Reshaping a minibinder for Mini-ribonuclease 3

The target is Mini-ribonuclease 3 from Cohnella, with this sequence: MTELRTNVPPPPVIAPELPPDQPVNLLNPIVLAYVGDAVFEVYIRQRLIASASRKPHELHKAATRYVSAAAQARLLARWAPLLTEEEADIARRGRNAKSGSPPRNADPGDYRHATGLESLVGYLYYRGERERLEKLIGLAFEPEETKPEGSA

The starting design is a 72-residue minibinder: ENFEDPDELDRALDRMDNEEELERYEDRIRDYFEERAEREGSEEATVDANRQQRRIGILLRFEFDQRQRRRQ

Predicted starting complex, target first:
Amino acid sequence: MTELRTNVPPPPVIAPELPPDQPVNLLNPIVLAYVGDAVFEVYIRQRLIASASRKPHELHKAATRYVSAAAQARLLARWAPLLTEEEADIARRGRNAKSGSPPRNADPGDYRHATGLESLVGYLYYRGERERLEKLIGLAFEPEETKPEGSA
Amino acid sequence: ENFEDPDELDRALDRMDNEEELERYEDRIRDYFEERAEREGSEEATVDANRQQRRIGILLRFEFDQRQRRRQ
């Protein structure tokens, strides 16, 4: 009675095939950011492809608006009130990790916050927290709330 | 120098004895990607260059730290 094939397409799933050889919370934040960079971009690209038909050049152009250090820093700020203490700690460790000289035309804080975001993404990825990743990264595609002091 | 070539990065890491040498190499990487972005001249090229620079910097710092632990 178990069907060998399903007629319902599975949702997009990004899950680790090869777990790390040590507990995820003991991984170096830079190693977490290394994998988180790739995972974040996969989520962004999937969302862009799902949202509209675009030629490859247009997809690349659209993606760059989300994957820049400045964009990632803004997204991490939007995540901040939603993060658990554990998640905030992982992001903070990534933000504080040494990661080299930033570009001269970039805000050094954005560079560090981008690494913090990527460390958290890598952490959640290795923990298999797919729904959590989808929720957090999805905020990049939701309008920001209007702030009263910005209007005054 | 081709800072995107893994073999060149590996050779440079083999020569690095201290953090000052790593920082000098990081500055050269920054100059390389800054010049490349200027040559291509678009916002997309700048974002791409900055991302590649960050990726290399992350791996370079990690590899340097690992080698320092194992070598000394």

Nothing here is measured in the lab; structures and outcomes alike are computed predictions.

The first mutant changes the binder's glutamine 53 to arginine. Gln53, on helix 3, hydrogen bonds to the backbone of the target's Ser101 and rests against Pro103 in the same loop. Would the mutant bind more weakly than the starting design, our baseline, or more strongly? Probably neither: the predictions are roughly equal, so the baseline stays. Arg53 gives up those loop contacts for a hydrogen bond to the target's Tyr111, which may be an even trade.

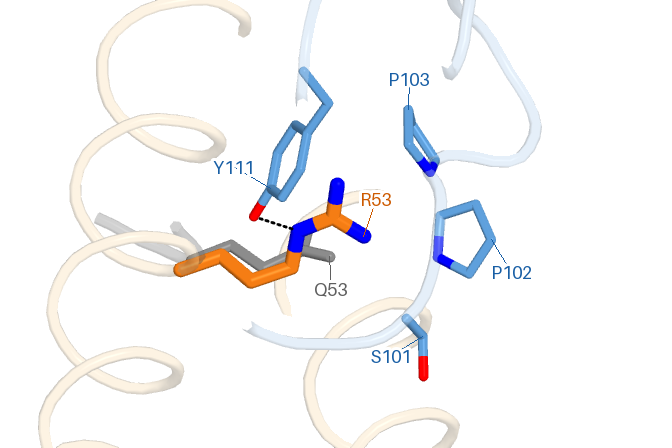
Glutamine 53 to arginine, with the old side chain in gray, the new one in orange, and target residues Ser101, Pro102, Pro103 and Tyr111 in blue. These views use one predicted model apiece and draw its polar contacts as dashes; the text follows the consensus of the predictions, so the two can differ.

Also on helix 3, the binder's Asp48 hydrogen bonds to the target's His60. Is swapping aspartate 48 to glutamine going to make binding worse? No, it is predicted to be about the same, and Asp48 stays. Gln48 loses the bond and only grazes the target's Val67. New hydrogen bonds elsewhere may compensate, or the link to His60 may simply contribute little.

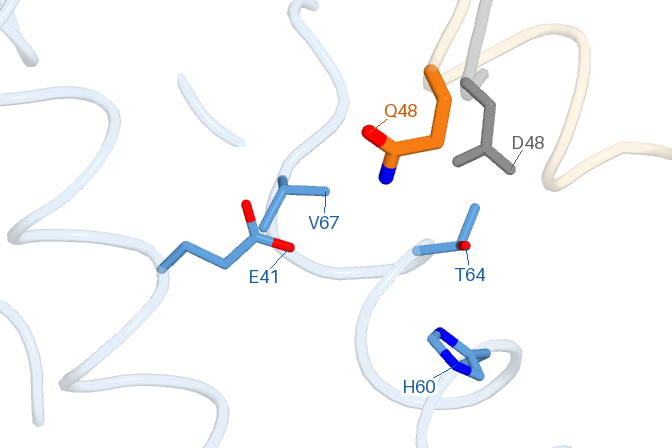
Aspartate 48 to glutamine, beside the target's Glu41, His60, Thr64 and Val67.

Over on helix 2, the binder's Glu26 lies against the target's Gly100. What should we expect from changing glutamate 26 to glutamine? Probably nothing: modelled binding holds level, and the swap is set aside. Gln26 still touches Gly100 and adds a hydrogen bond to the backbone of the target's Ser99. The side chains are similar in size, and the negative charge appears dispensable in this setting.

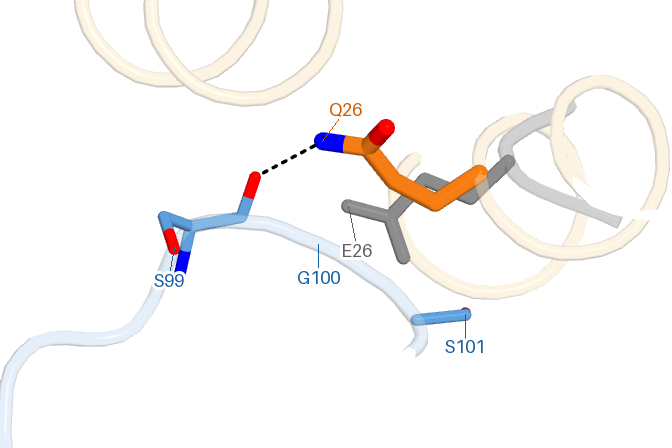
Glutamate 26 to glutamine, with the target's Ser99, Gly100 and Ser101.

The binder's Arg61, toward the end of helix 3, touches the target's Ile30 and Lys98, with its positive charge near the lysine's. How does swapping arginine 61 to glutamate alter recognition of the target? Predicted recognition improves, and this mutant becomes the baseline. Glu61 leaves Ile30 and settles along the target's Lys98, Ser99 and Gly100. It forms no salt bridge in the model, so the likely benefit is a more general one: a charge that repels Lys98 has given way to one that complements it.

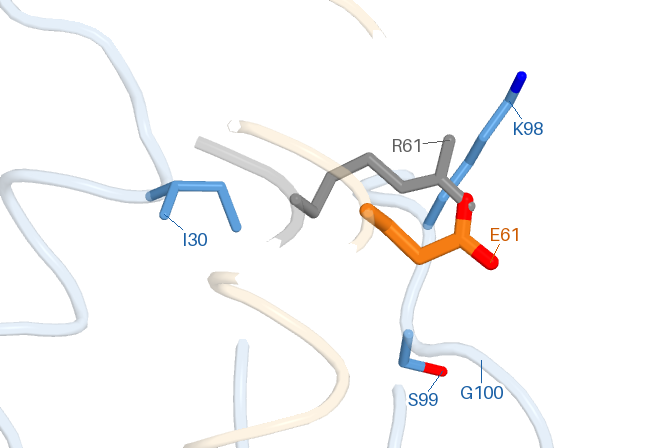
Arginine 61 to glutamate, among the target's Ile30, Lys98, Ser99 and Gly100.

A turn earlier on that helix, the binder's Gly57 only brushes the target's Ser99 and Gly100. Would changing glycine 57 to valine compromise the binder's hold? Unlikely; the computed hold is about the same, so the baseline stands. Val57 makes closer contact with Gly100, while the binder's Glu26 takes over from its neighbour Asp27 in hydrogen bonding to the target's Ser101. Simply filling this space with a nonpolar group seems to offer little.

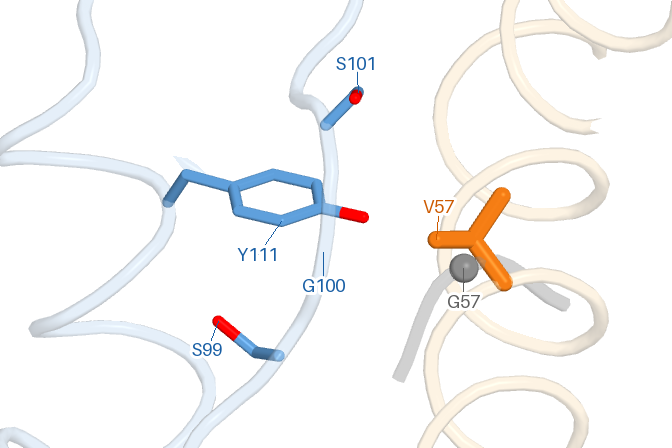
Glycine 57 to valine, near the target's Ser99, Gly100, Ser101 and Tyr111.

In the middle of helix 3, the binder's Arg54 forms a salt bridge with the target's Glu118, leans on Tyr111 and hydrogen bonds to Gln72 and Thr115. Would swapping arginine 54 to lysine make binding weaker or stronger? Stronger, according to the prediction, and Lys54 joins Glu61 in the baseline.

Lysine lets go of Gln72 but keeps the other partners. Elsewhere, the binder's Glu19 gains a salt bridge to the target's Lys98, and the binder's Asn50 a hydrogen bond to the target's Asn105. Lysine carries the same charge as arginine on a smaller tip, which may let the surrounding interface settle more comfortably.

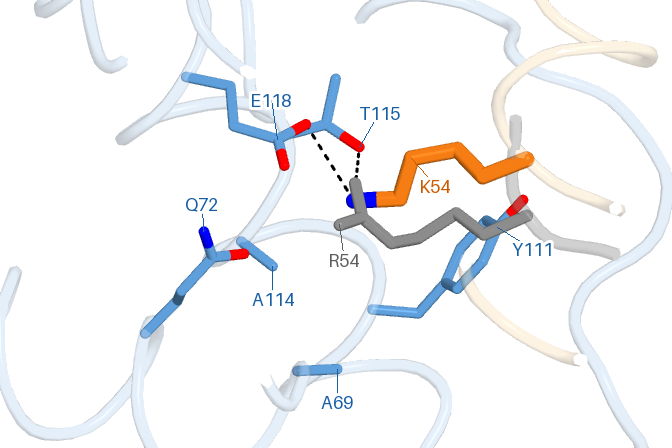
Arginine 54 to lysine, with target residues including Gln72, Tyr111, Thr115 and Glu118.

In this baseline, the binder's Glu61 rests against the target's Lys98 and Ser99. Is a mutant that changes glutamate 61 to tryptophan going to bind worse? Yes, it is predicted to, and Glu61 stays. Trp61 touches the same residues and Gly100 too, but a large neutral ring offers no charge to complement Lys98. That loss plausibly outweighs the added contact.

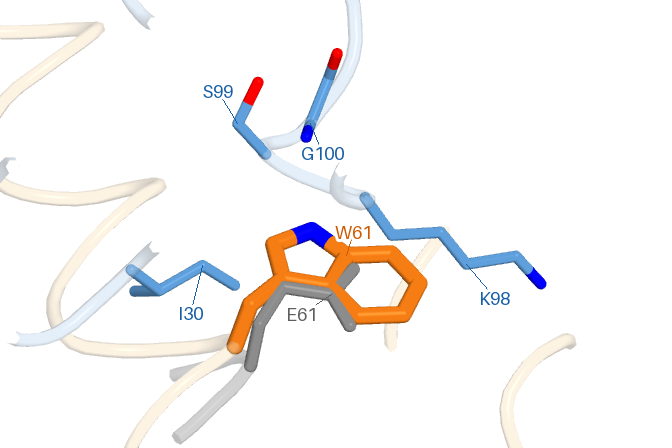
Glutamate 61 to tryptophan, beside the target's Ile30, Lys98, Ser99 and Gly100.

Early in helix 3, the binder's Val47 nestles against the target's Thr64 and Ser68. What, if anything, would swapping valine 47 to isoleucine do to binding? The prediction is that it weakens, so valine remains. Ile47 has the same partners, but contacts disappear elsewhere, including that of the binder's Ile58 with the target's Tyr34. The site may be snug enough that an extra carbon nudges the helix, though the local contacts alone don't explain the result.

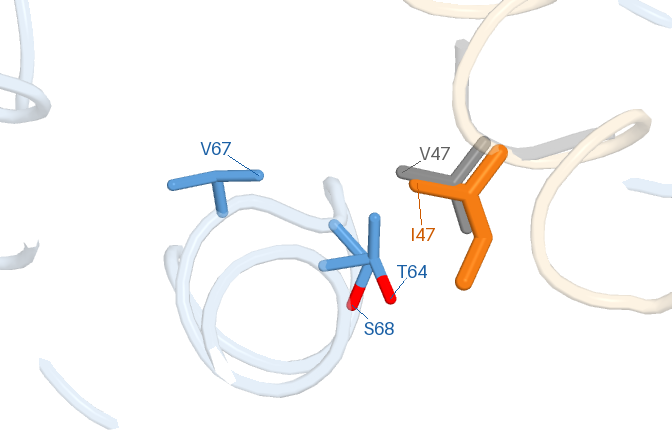
Valine 47 to isoleucine, with the target's Thr64, Val67 and Ser68.

The binder's Gln53 still hydrogen bonds to the backbone of the target's Ser101. How does changing glutamine 53 to phenylalanine affect recognition? Modelled recognition becomes far worse, and the swap is dropped. Phe53 lies against the target's Pro102 and Pro103, but the hydrogen bond is gone, and the binder's Glu26, Asp27 and Arg30 all lose contacts with that loop. Arginine, which was tolerated here, found another hydrogen bond partner. A rigid phenyl ring cannot, and it may also displace the loop.

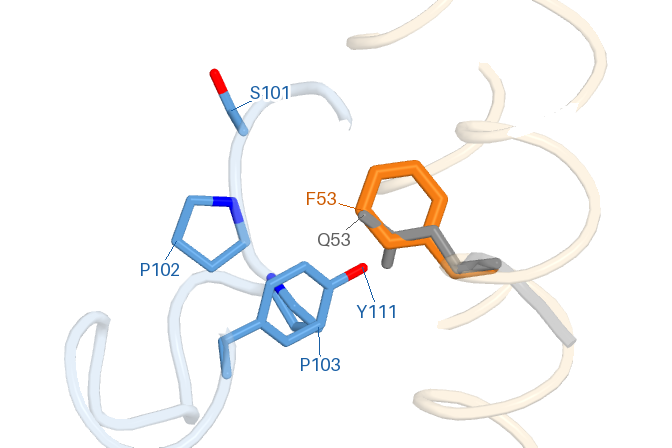
Glutamine 53 to phenylalanine, near the target's Ser101, Pro102, Pro103 and Tyr111.

The binder's Gly57 now makes only glancing contact with the target's Ser99. Would swapping glycine 57 to asparagine loosen the hold? Unlikely; the hold is predicted to tighten, and Asn57 enters the baseline alongside Lys54 and Glu61.

Asn57 touches the target's Gly100 and hydrogen bonds to both the Ser101 backbone and Tyr111, bridging a loop and a helix of the target. The binder's Glu26 again replaces Asp27 as a partner for Ser101. Valine produced that rearrangement and the Gly100 contact in an earlier baseline without any gain, so asparagine's own hydrogen bonds are the likelier explanation.

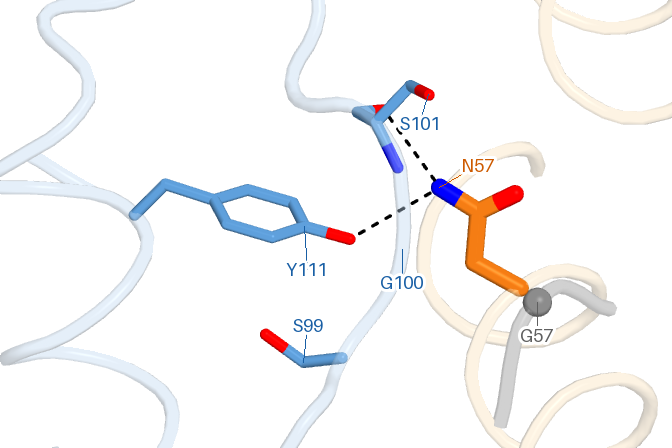
Glycine 57 to asparagine, among the target's Ser99, Gly100, Ser101 and Tyr111.

The binder's Arg51, on helix 3, forms salt bridges with the target's Asp37 and Glu41, and also touches Val67 and hydrogen bonds to its backbone. Would changing arginine 51 to phenylalanine give weaker binding or stronger? Far weaker, the prediction says, and Arg51 stays. The mutant cannot be placed reliably on the target, so there are no new contacts to read. A reasonable inference is that an uncharged ring leaves this acidic patch short of a positive partner.

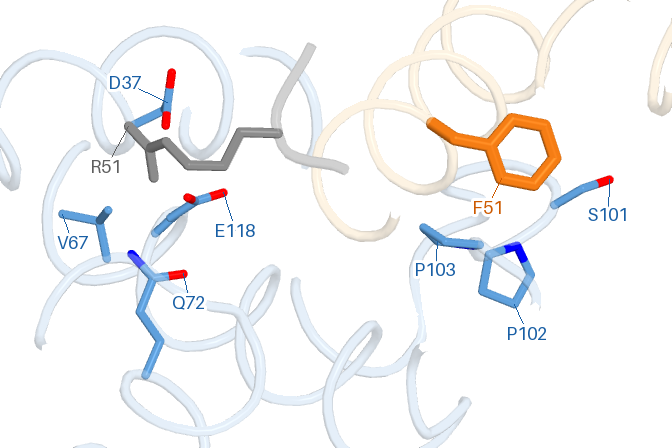
Arginine 51 to phenylalanine, overlaid on the baseline's pose, with target residues including Asp37, Val67, Gln72 and Glu118.

Back on helix 2, the binder's Asp27 now just skims the target's Ser101. Is swapping aspartate 27 to tyrosine going to hurt binding? No, computed binding is about equal, and the baseline is unchanged. Tyr27 sits more fully against Ser101. That such a different side chain matters so little suggests this position has become peripheral.

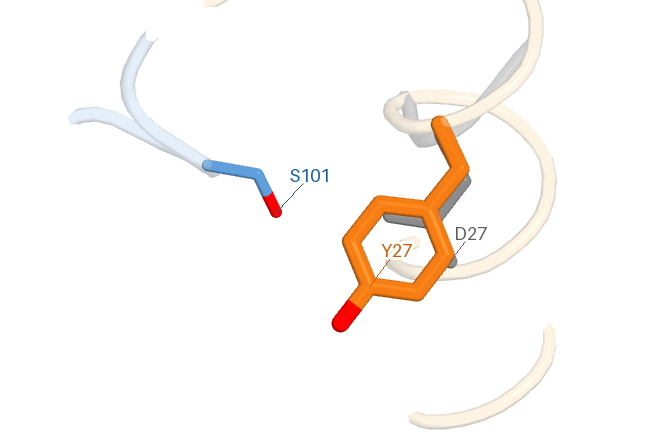
Aspartate 27 to tyrosine, next to the target's Ser101.

The binder's Lys54 runs alongside the target's Tyr111 and Thr115, hydrogen bonds to Thr115 and pairs with Glu118. What should changing lysine 54 to tyrosine do to binding strength? It is expected to weaken it greatly, so Lys54 is kept. Tyr54 preserves the contacts with Tyr111 and Thr115, even the hydrogen bond, but loses the salt bridge. Since lysine and arginine both reach Glu118, the missing charge is the leading suspect, although the ring's bulk may contribute.

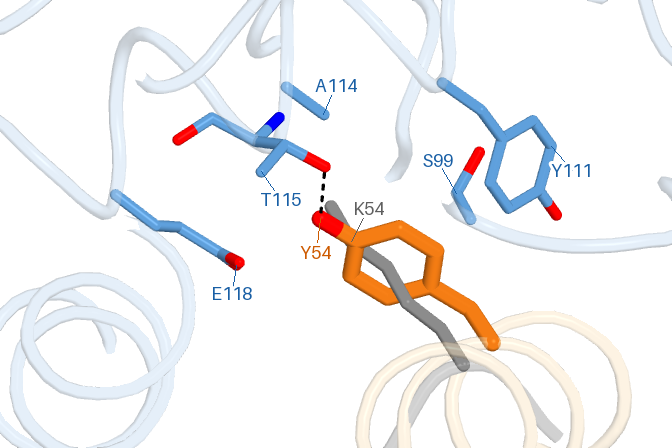
Lysine 54 to tyrosine, with the target's Ser99, Tyr111, Ala114, Thr115 and Glu118.

Another mutant changes the binder's arginine 51 to leucine, replacing the side chain that meets the target's Asp37, Glu41 and Val67. How does this alter recognition? Predicted recognition worsens sharply, and the baseline keeps its arginine. Once again, no trustworthy arrangement of the complex emerges. Leucine is smaller than phenylalanine and has no ring, so their shared outcome points toward the loss of a charged, hydrogen bonding group more than toward any particular shape.

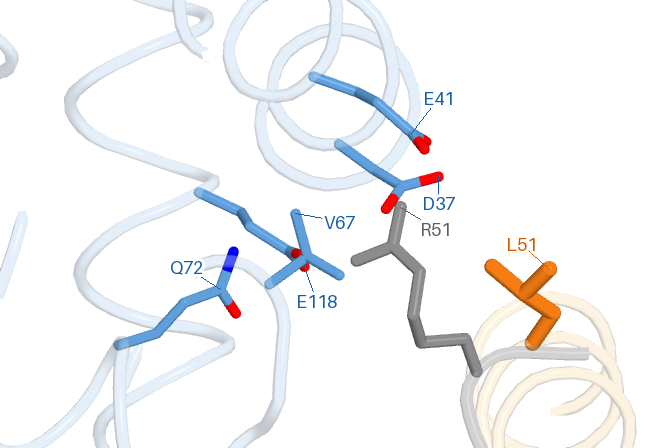
Arginine 51 to leucine, overlaid on the baseline's pose, with the target's Asp37, Glu41, Val67, Gln72 and Glu118.

The binder's Glu61 currently lies along the target's Lys98, Ser99 and Gly100. Would swapping glutamate 61 to serine compromise the hold? Yes, the modelled hold weakens, and glutamate remains. Ser61 hydrogen bonds to the backbone of Lys98 but gives up the broader contact with the loop. Glutamate has now outperformed a positive residue, a large neutral one and a small neutral one, which fits a preference for negative charge near Lys98.

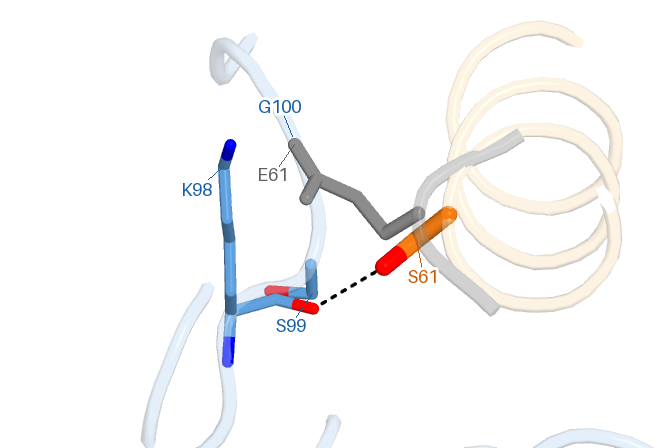
Glutamate 61 to serine, beside the target's Lys98, Ser99 and Gly100.

On helix 2, the binder's Arg30 hydrogen bonds to the backbone of the target's Pro102 and rests against Pro103 and the similarly charged Arg104. Would changing arginine 30 to tyrosine make binding weaker or stronger? Weaker, by prediction, so Arg30 stays.

Tyr30 still touches Pro103 and Arg104 but loses the backbone bond, and the target's Arg104 trades its salt bridge with the binder's Glu34 for one with Asp27. The lost hydrogen bond may be worth more than the relief from repulsion. Nearby like charges deserve a look, but so does everything else the side chain is doing.

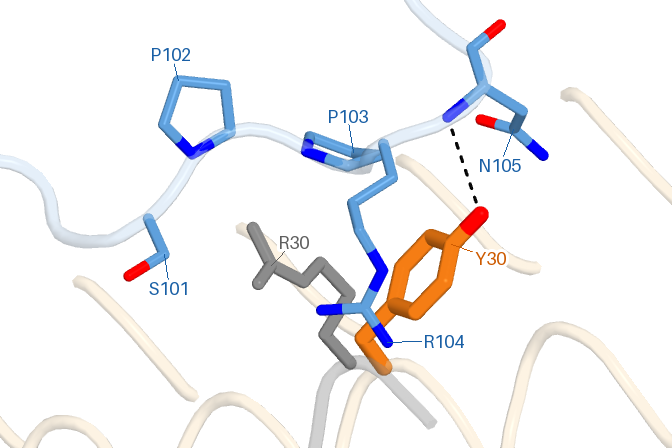
Arginine 30 to tyrosine, along the target's Ser101, Pro102, Pro103, Arg104 and Asn105.

The binder's Arg51 remains paired with the target's Asp37 and Glu41 and in contact with Val67. Is swapping arginine 51 to lysine going to make binding worse? No, the two are predicted to bind about equally, and the baseline stands. Lys51 keeps the Asp37 salt bridge and the Val67 contacts, and pairs with the target's Glu118 in place of Glu41. Set beside phenylalanine and leucine, this suggests that positive charge matters more here than which side chain supplies it.

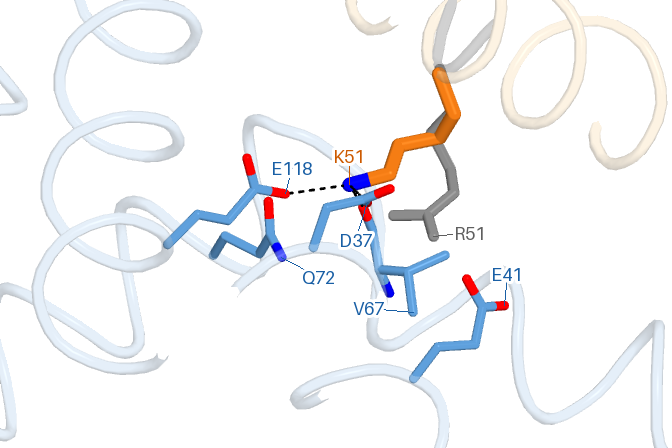
Arginine 51 to lysine, among the target's Asp37, Glu41, Val67, Gln72 and Glu118.

The best design overall carries three swaps: arginine 61 to glutamate, arginine 54 to lysine and glycine 57 to asparagine. It is predicted to bind far better than the starting design, and its interface is modelled with confidence.

Its sequence is: ENFEDPDELDRALDRMDNEEELERYEDRIRDYFEERAEREGSEEATVDANRQQKRINILLEFEFDQRQRRRQ

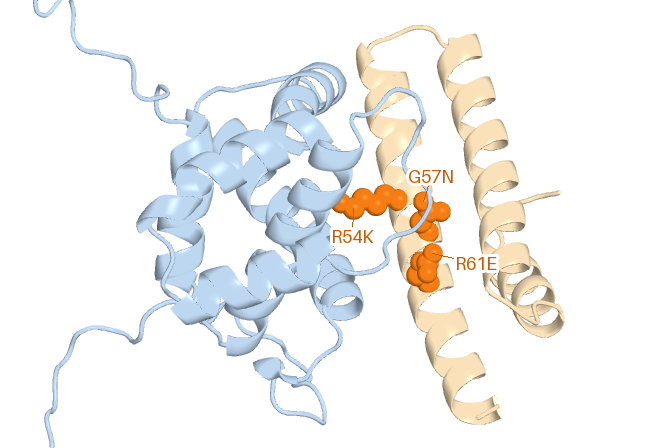
The whole final complex, with the target in pale blue, the binder in pale orange and the side chains that differ from the start as orange spheres.

So what does this target want? The predictions favor positive charge on the binder's helix 3, facing the target's Asp37, Glu41 and Glu118. Position 51 accepts arginine or lysine, while position 54 does best with lysine. The binder's Arg55 also pairs with this acidic patch, and its Ile58, Leu59 and Phe62 cover the target's Ile30, Tyr34 and Val31, though no swap tests their importance.

Along the target's loop from Lys98 to Asn105, the predictions favor polar partners: glutamate at binder position 61 near Lys98, asparagine at 57 to link Ser101 with Tyr111, glutamine or arginine at 53, and arginine at 30 to reach the Pro102 backbone. Binder positions 26, 27 and 48 tolerate the swaps tried, while 47 prefers valine to isoleucine.

Above all, the predictions argue against nonpolar residues at 51, tyrosine at 54 and phenylalanine at 53. None of the aromatic swaps improves modelled binding; the designs that fare best match the target's charges and offer hydrogen bonds to the backbone of its loop.